Recognition of a strand edge on glycine cleavage system protein H

An exposed β-strand edge offers backbone hydrogen bonds to any partner that can align with it. When acidic side chains surround that edge, the partner must also accommodate carboxylates that are already well solvated by water. This was the problem posed to an 87-residue minibinder by glycine cleavage system protein H from Lactobacillales.

Target sequence: MNKVYTEDGIYLEELNDGQVRIGLSAYGSDAVGEVSYFTFLTDDTLEADQAFFSVEGSKAVTDMVAPISGKIVARHEALVEEPEILNAVEEDAKWIVIVETQKAVAWEQFLTEDLPIEEA

Starting binder: SEEERERIRERLRERRRGPFRGPLLVKHLPGGRYNVYIYDYETDELYVLELPRSQRRILRRYQRAWRRLDPDDDIREFYEEFRREVQ

Here is the predicted structure of the unmutated complex.
């Protein structure tokens, strides 16, 4: 089972049925900061390099782009009502969408470990 | 574009929360780029920076600095310091 990371703080996790779960990594949570609002920017499809969600805190806003294309089979709808889930330590809780891909994912093009959180 | 800038201003103006002068927006863009928008609620000015992904550490440093900014701090000065490191 593959689990990989982008330089933007997004993880991709291969599920048993070949679907892909996409979420916010620890680096990603640190990069976006405190989250108090969450918005899906897509409905039923994911397009690589296109915005798919936005998060907001009291001072900052971040729009994130999708790492792969596919059909969205599930959205983490609870994030709309409980956006602070994205500040959790547990990475599994911070999923955004689950997708079915038409093309095989090029897992080797992604990072095998999340980026380190560096001090200022 | 002028239309995109006005859409960003309207978006950020609409979200105004608390006494802080303006939000910092990071838009991840196609091709591994970032646009950073800094909006000043008091002057209605919008400052814009474009960074490649190779400068993500600079972006992270200024995102952290932004979080520590006091309501009275000079947003234009923050932008000018950030801009000097981007190029």

All structures and binding effects described here, however plausible, were computed rather than measured.

In the starting model, Leu24, Val26 and His28 of the binder's first strand paired with the backbone of target Lys59, Val61 and Asp63. Binder Arg11 formed a salt bridge with target Asp63, and Arg15 and Arg17 did so with target Glu56. Arginines of the binder's second helix met target Asp30 and Glu118. Each round modified the best design so far, called the parent.

Round 1. Once L12R+R17Y was introduced, the predicted interaction weakened sharply. Binder loop residue Arg17 had rested against target Tyr37 and paired with Glu56, whereas the uncharged tyrosine held no lasting contact. Neither did Arg12 in the first helix. Binder Arg11 left target Ser54 and Asp63 for Glu56, suggesting a wider disturbance of the charge network.

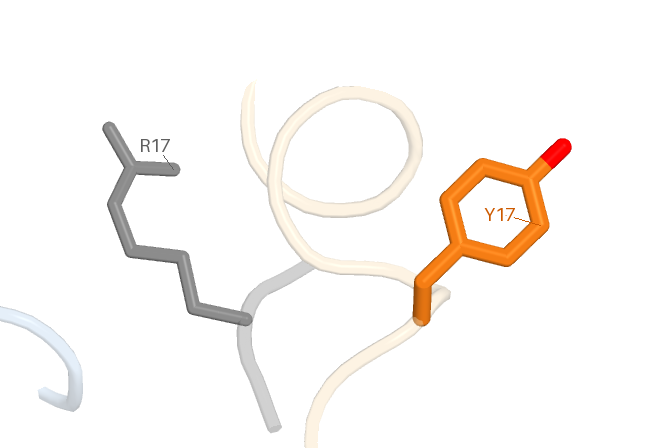
R17Y, with the old binder laid onto the new pose, the old side chain gray and the new one orange; target residues, elsewhere blue, are too distant to be drawn. Throughout, dashed lines are the polar contacts of just the one model drawn; the description keeps to bonds found in a majority of the models.

Round 2. Introducing K27R+R57N greatly lowered predicted affinity. On the binder strand, Arg27 kept the salt bridge to target Asp63 but not the lysine's packing. In the second helix, neutral Asn57 gave up the bridge to target Glu118. The binder shifted and lost a strand hydrogen bond to target Lys59.

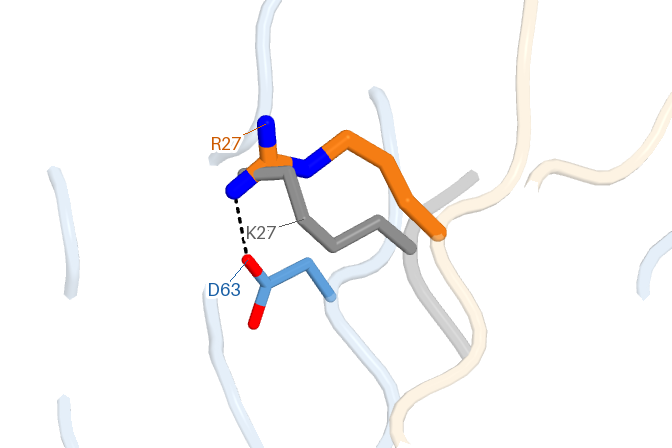
K27R beside target Asp63.

Round 3. Predicted affinity for H28M+R57E was severely compromised. Binder His28 had fitted against target Asp8, Asp63, Met64 and Val65, and Arg57 had paired with target Glu118. The variant could not be placed reliably, so repulsion between its new glutamate and Glu118 remained only a plausible contributor.

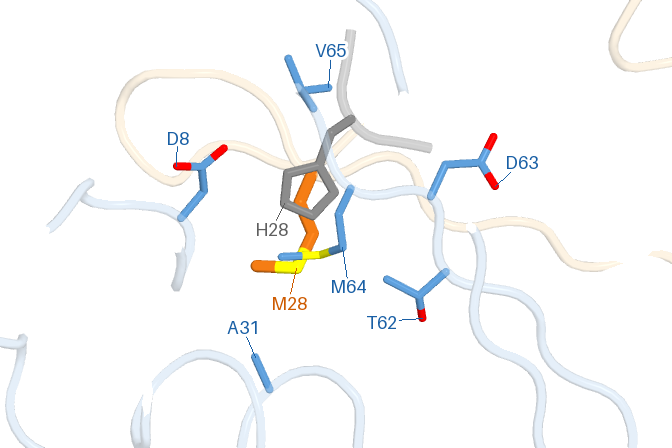
H28M among target Asp8, Ala31 and Thr62 through Val65.

Round 4. With R17N+L29F in place, the modelled interaction became much weaker. Binder Asn17, short and neutral, only grazed target Ser58 and replaced neither of the arginine's contacts. Phe29 on the binder strand found no steady partner. This second setback involving Arg17 suggested that its reach and charge mattered.

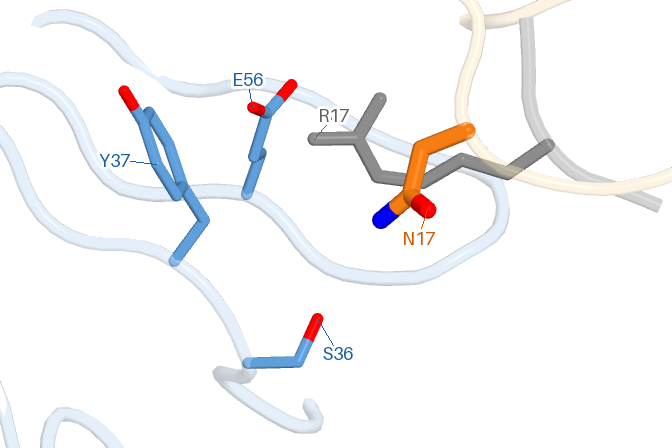
R17N near target Ser36, Tyr37 and Glu56.

Round 5. Introducing L29A+P30V lowered predicted affinity. At the end of the binder strand, Ala29 lost a marginal contact with target Val65, and Val30 merely brushed target Asp49, where proline had packed. Binder Gly31 also lost its hydrogen bond to Asp49, perhaps because the local backbone had changed shape.

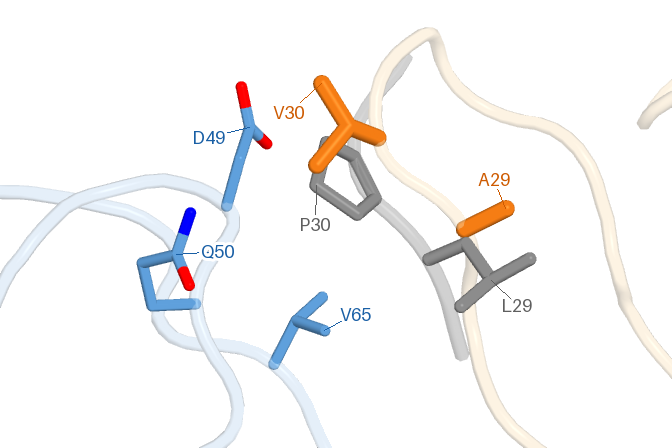
L29A+P30V with target Asp49, Gln50 and Val65.

Round 6. For G22K+L69I, computed affinity was heavily compromised. Binder Gly22 on the strand had lain near target Lys59, and loop residue Leu69 had bonded to that lysine through its backbone. Neither replacement kept contact, and binder Phe20 and Leu24 also lost their hold on Lys59. The added bulk and branching may have distorted the lysine's surroundings.

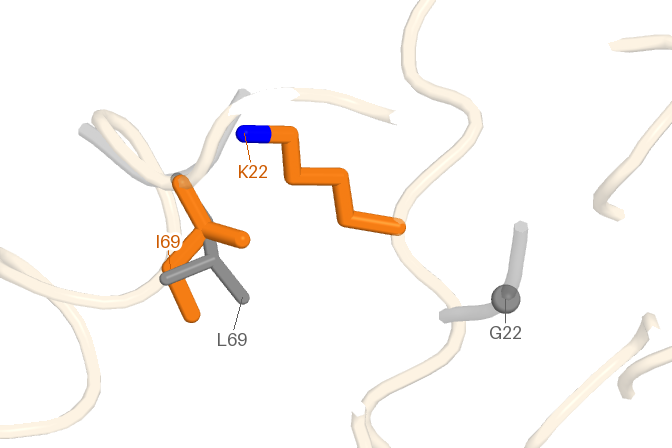
G22K+L69I, with the old binder laid onto the new pose and no target residue near enough to draw.

Round 7. Once R15L+H28Q was introduced, the predicted interaction weakened. Leucine in the binder loop could reproduce neither Arg15's salt bridge to target Glu56 nor its hydrogen bond to the Gly57 backbone. Binder Gln28 preserved the strand pairing and most packing, and added a bond to the target's Val65 backbone. The contacts therefore pointed more toward position 15, without isolating it.

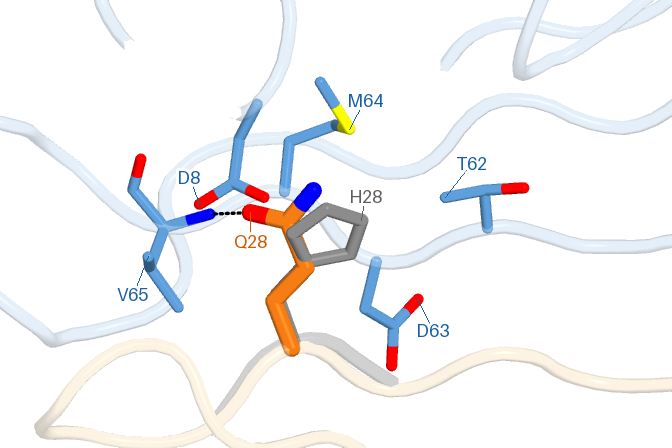
H28Q with target Asp8 and Thr62 through Val65.

Round 8. Introducing H28L+R57I cut predicted affinity steeply. Hydrocarbon side chains replaced the binder's histidine beside target Asp8 and its arginine opposite target Glu118, presumably a poor match for two carboxylates. No dependable model of the complex emerged to show new contacts.

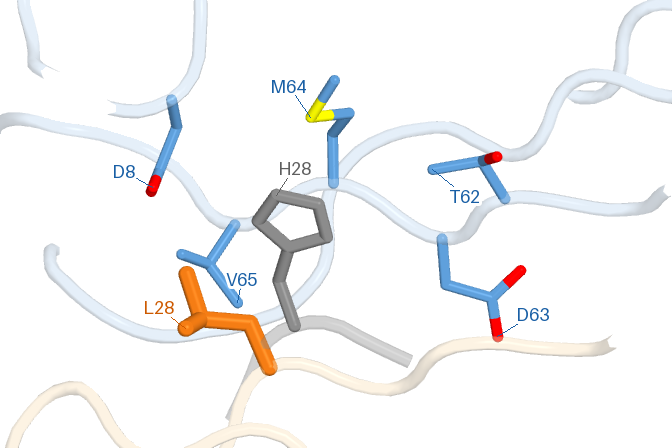
H28L, with the variant laid onto the parent's pose, near target Asp8 and Thr62 through Val65.

Round 9. Expected affinity for Y34N+Q63E was badly compromised. Gln63 in the binder's second helix had hydrogen-bonded to the backbone of target Ala31, and glutamate, lacking an amide donor, lost that bond. Asn34 in the second strand lost a faint contact with target Asp8. The binder moved, and its Arg15 switched from target Glu56 to Asp63, which Arg11 released.

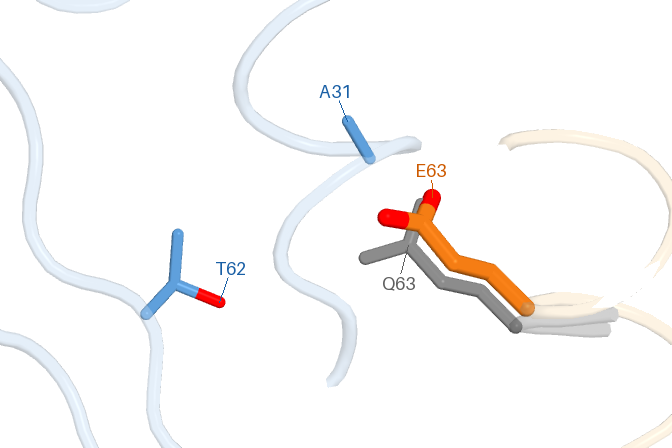
Q63E near target Ala31 and Thr62.

Round 10. With L25Y+Y34T in place, the modelled interaction weakened greatly. Binder Tyr25 retained the strand's packing against target Val61 and added a hydrogen bond to Asp63, while Thr34 made no steady contact. Binder Lys27, however, lost its bridge to Asp63, and Gly31 its bond to target Asp49. The losses apparently outweighed the gains.

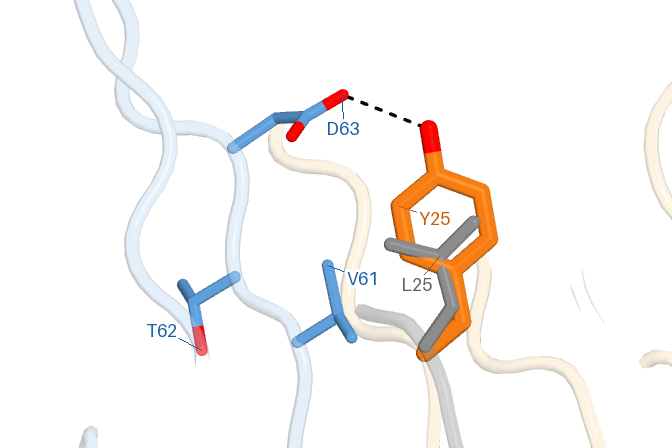
L25Y against target Val61, Thr62 and Asp63.

Round 11. Introducing V26Y+R53D sharply lowered predicted affinity. Binder Val26 had occupied the centre of the strand pairing, and loop residue Arg53 had engaged target Glu7 and Asp8. Crowding by tyrosine and repulsion of aspartate were both plausible, but the variant's placement was too uncertain to show either.

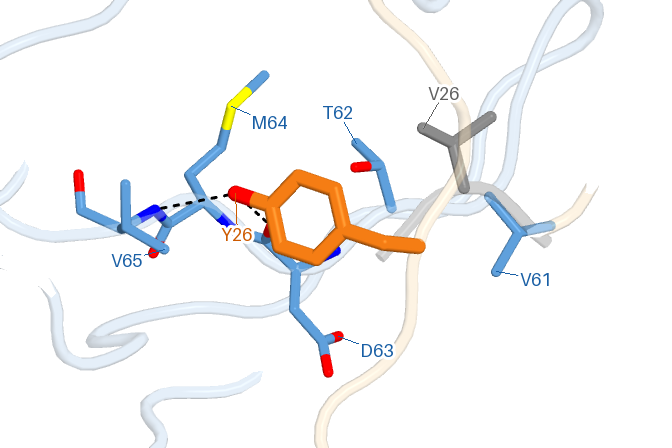
V26Y alongside target Val61 through Val65.

Round 12. Predicted affinity for E14G+L24M was improved, and this variant became the parent. Binder Met24 kept leucine's backbone bonds to target Lys59 and Val61, while loop position 14 still made no steady contact. Elsewhere, binder His28 gained a hydrogen bond to the target's Asp63 backbone, and Arg56 gained one to target Tyr27. Removing a negative charge may have suited the acidic target, but contacts at the substituted positions did not explain the gain.

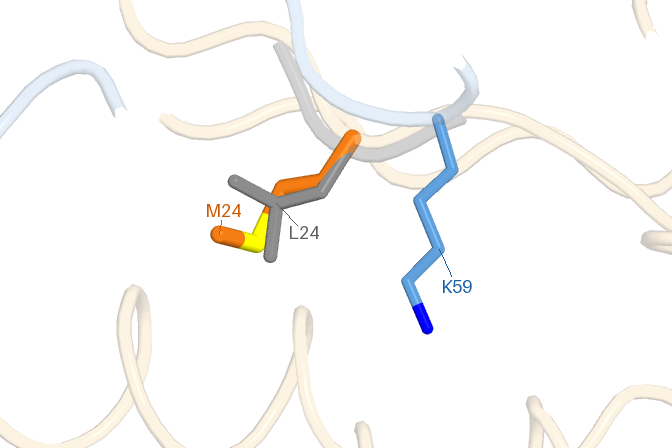
L24M beside target Lys59.

Round 13. Once P23F+P30A was introduced, the predicted interaction persisted about unaltered, and the parent was retained. On the binder strand, Pro23 had scarcely reached target Lys59, whereas phenylalanine lay against Glu56 and Ser58 through Val61. However, binder Ala30 left target Asp49, and binder Arg11 and Arg15 lost their salt bridges, possibly cancelling the benefit.

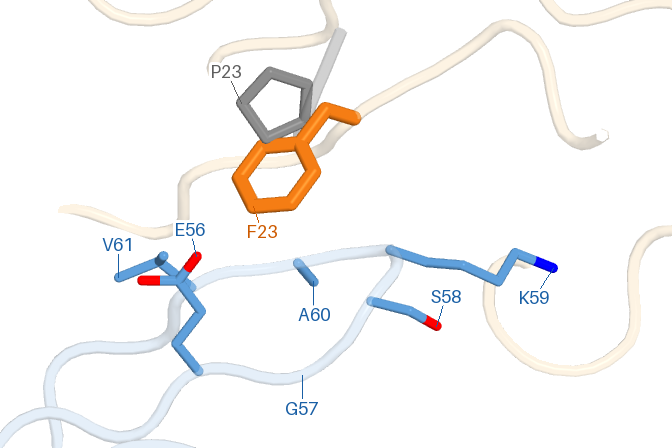
P23F with target Glu56 through Val61.

Round 14. Introducing P30A+I75P kept predicted affinity about level, and neither substitution was carried forward. Binder Ala30 this time packed against target Asp49 as proline had, suggesting that the ring was dispensable. Position 75, in the binder's third helix, had no steady target contact before or after.

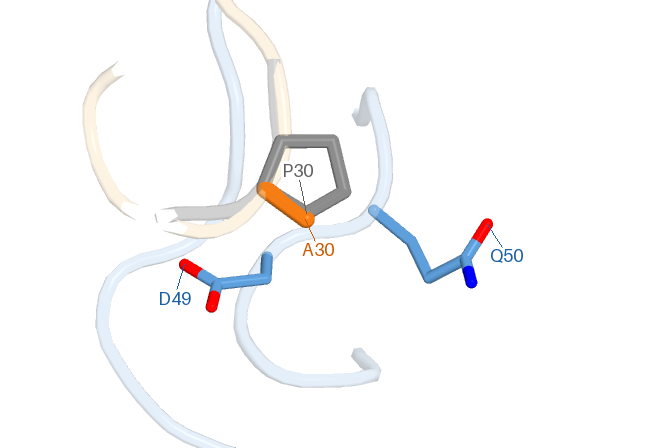
P30A near target Asp49 and Gln50.

Round 15. For R56Y+W66Y, computed affinity was severely compromised. In the binder's second helix, Arg56 had touched target Glu7 and Leu115 and bonded to Tyr27, while Trp66 had held target Lys59 by packing and hydrogen bonds. Neither tyrosine maintained contact, and the binder shifted. An aromatic ring alone seemed insufficient to take over these roles.

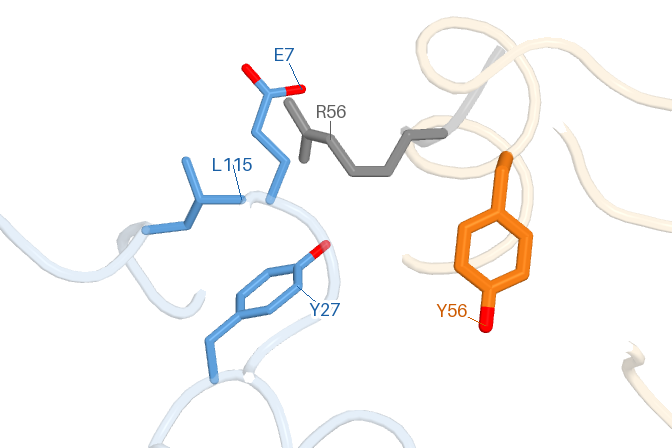
R56Y with target Glu7, Tyr27 and Leu115.

Round 16. With P23F+R68E in place, the predicted interaction strengthened, and both substitutions were kept. Binder Phe23 again covered the target loop around Lys59, but Arg11 and Arg15 now retained the salt bridges lost in round 13. Glu68 in the second helix, like the arginine before it, only skimmed target Lys59. Added packing with those bridges intact was a likely explanation, although Glu68 may also have contributed.

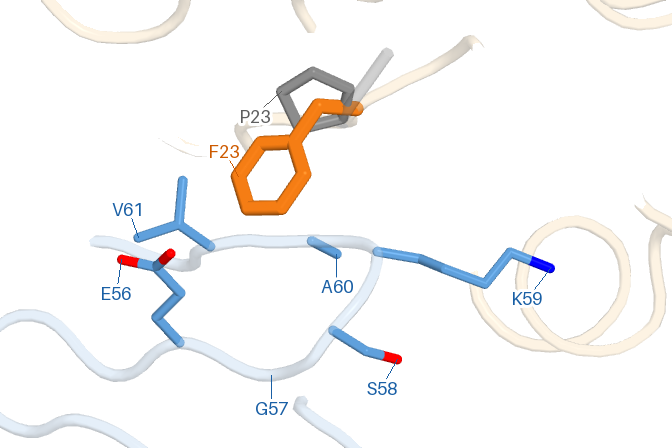
P23F alongside target Glu56 through Val61.

The best design overall came from round 16. It carried E14G+P23F+L24M+R68E, had a confidently modelled interface, and was predicted to bind better than the starting binder.

Final binder: SEEERERIRERLRGRRRGPFRGFMLVKHLPGGRYNVYIYDYETDELYVLELPRSQRRILRRYQRAWRELDPDDDIREFYEEFRREVQ

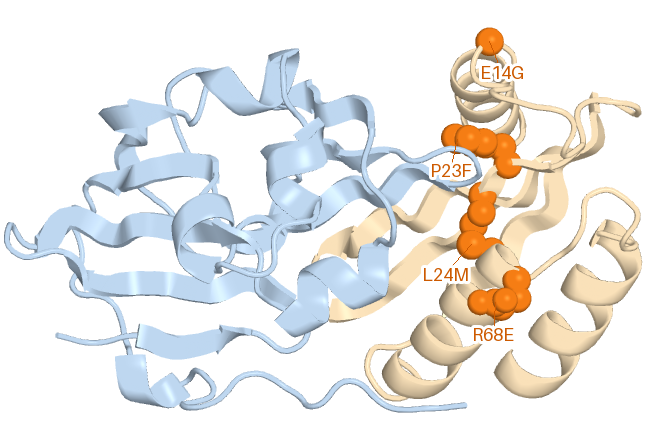
The final complex, with the target pale blue, the binder pale orange and side chains that differ from the start as orange spheres.

Because substitutions came in pairs, preferences at single positions remained inferences. The predictions favored a binder strand paired with the target through Met24, Val26 and His28, with a compact side chain at 26, a polar one able to pack at 28, and an aromatic ring at 23 covering the target loop. Binder Phe20, Trp66 and the Leu69 backbone gathered around target Lys59, and Gln63 supplied a donor to the target's Ala31 backbone.

Around this core, the predictions favored long cationic side chains: binder Arg11, Arg15 and Arg17 toward target Asp63 and Glu56, and binder Arg53, Arg56, Arg57 and Arg64 toward target Glu7, Tyr27, Glu118 and Asp30. They disfavored variants that neutralized or reversed such engaged charges, enlarged binder positions 22 or 26, or gained a hydrogen bond at the expense of established contacts.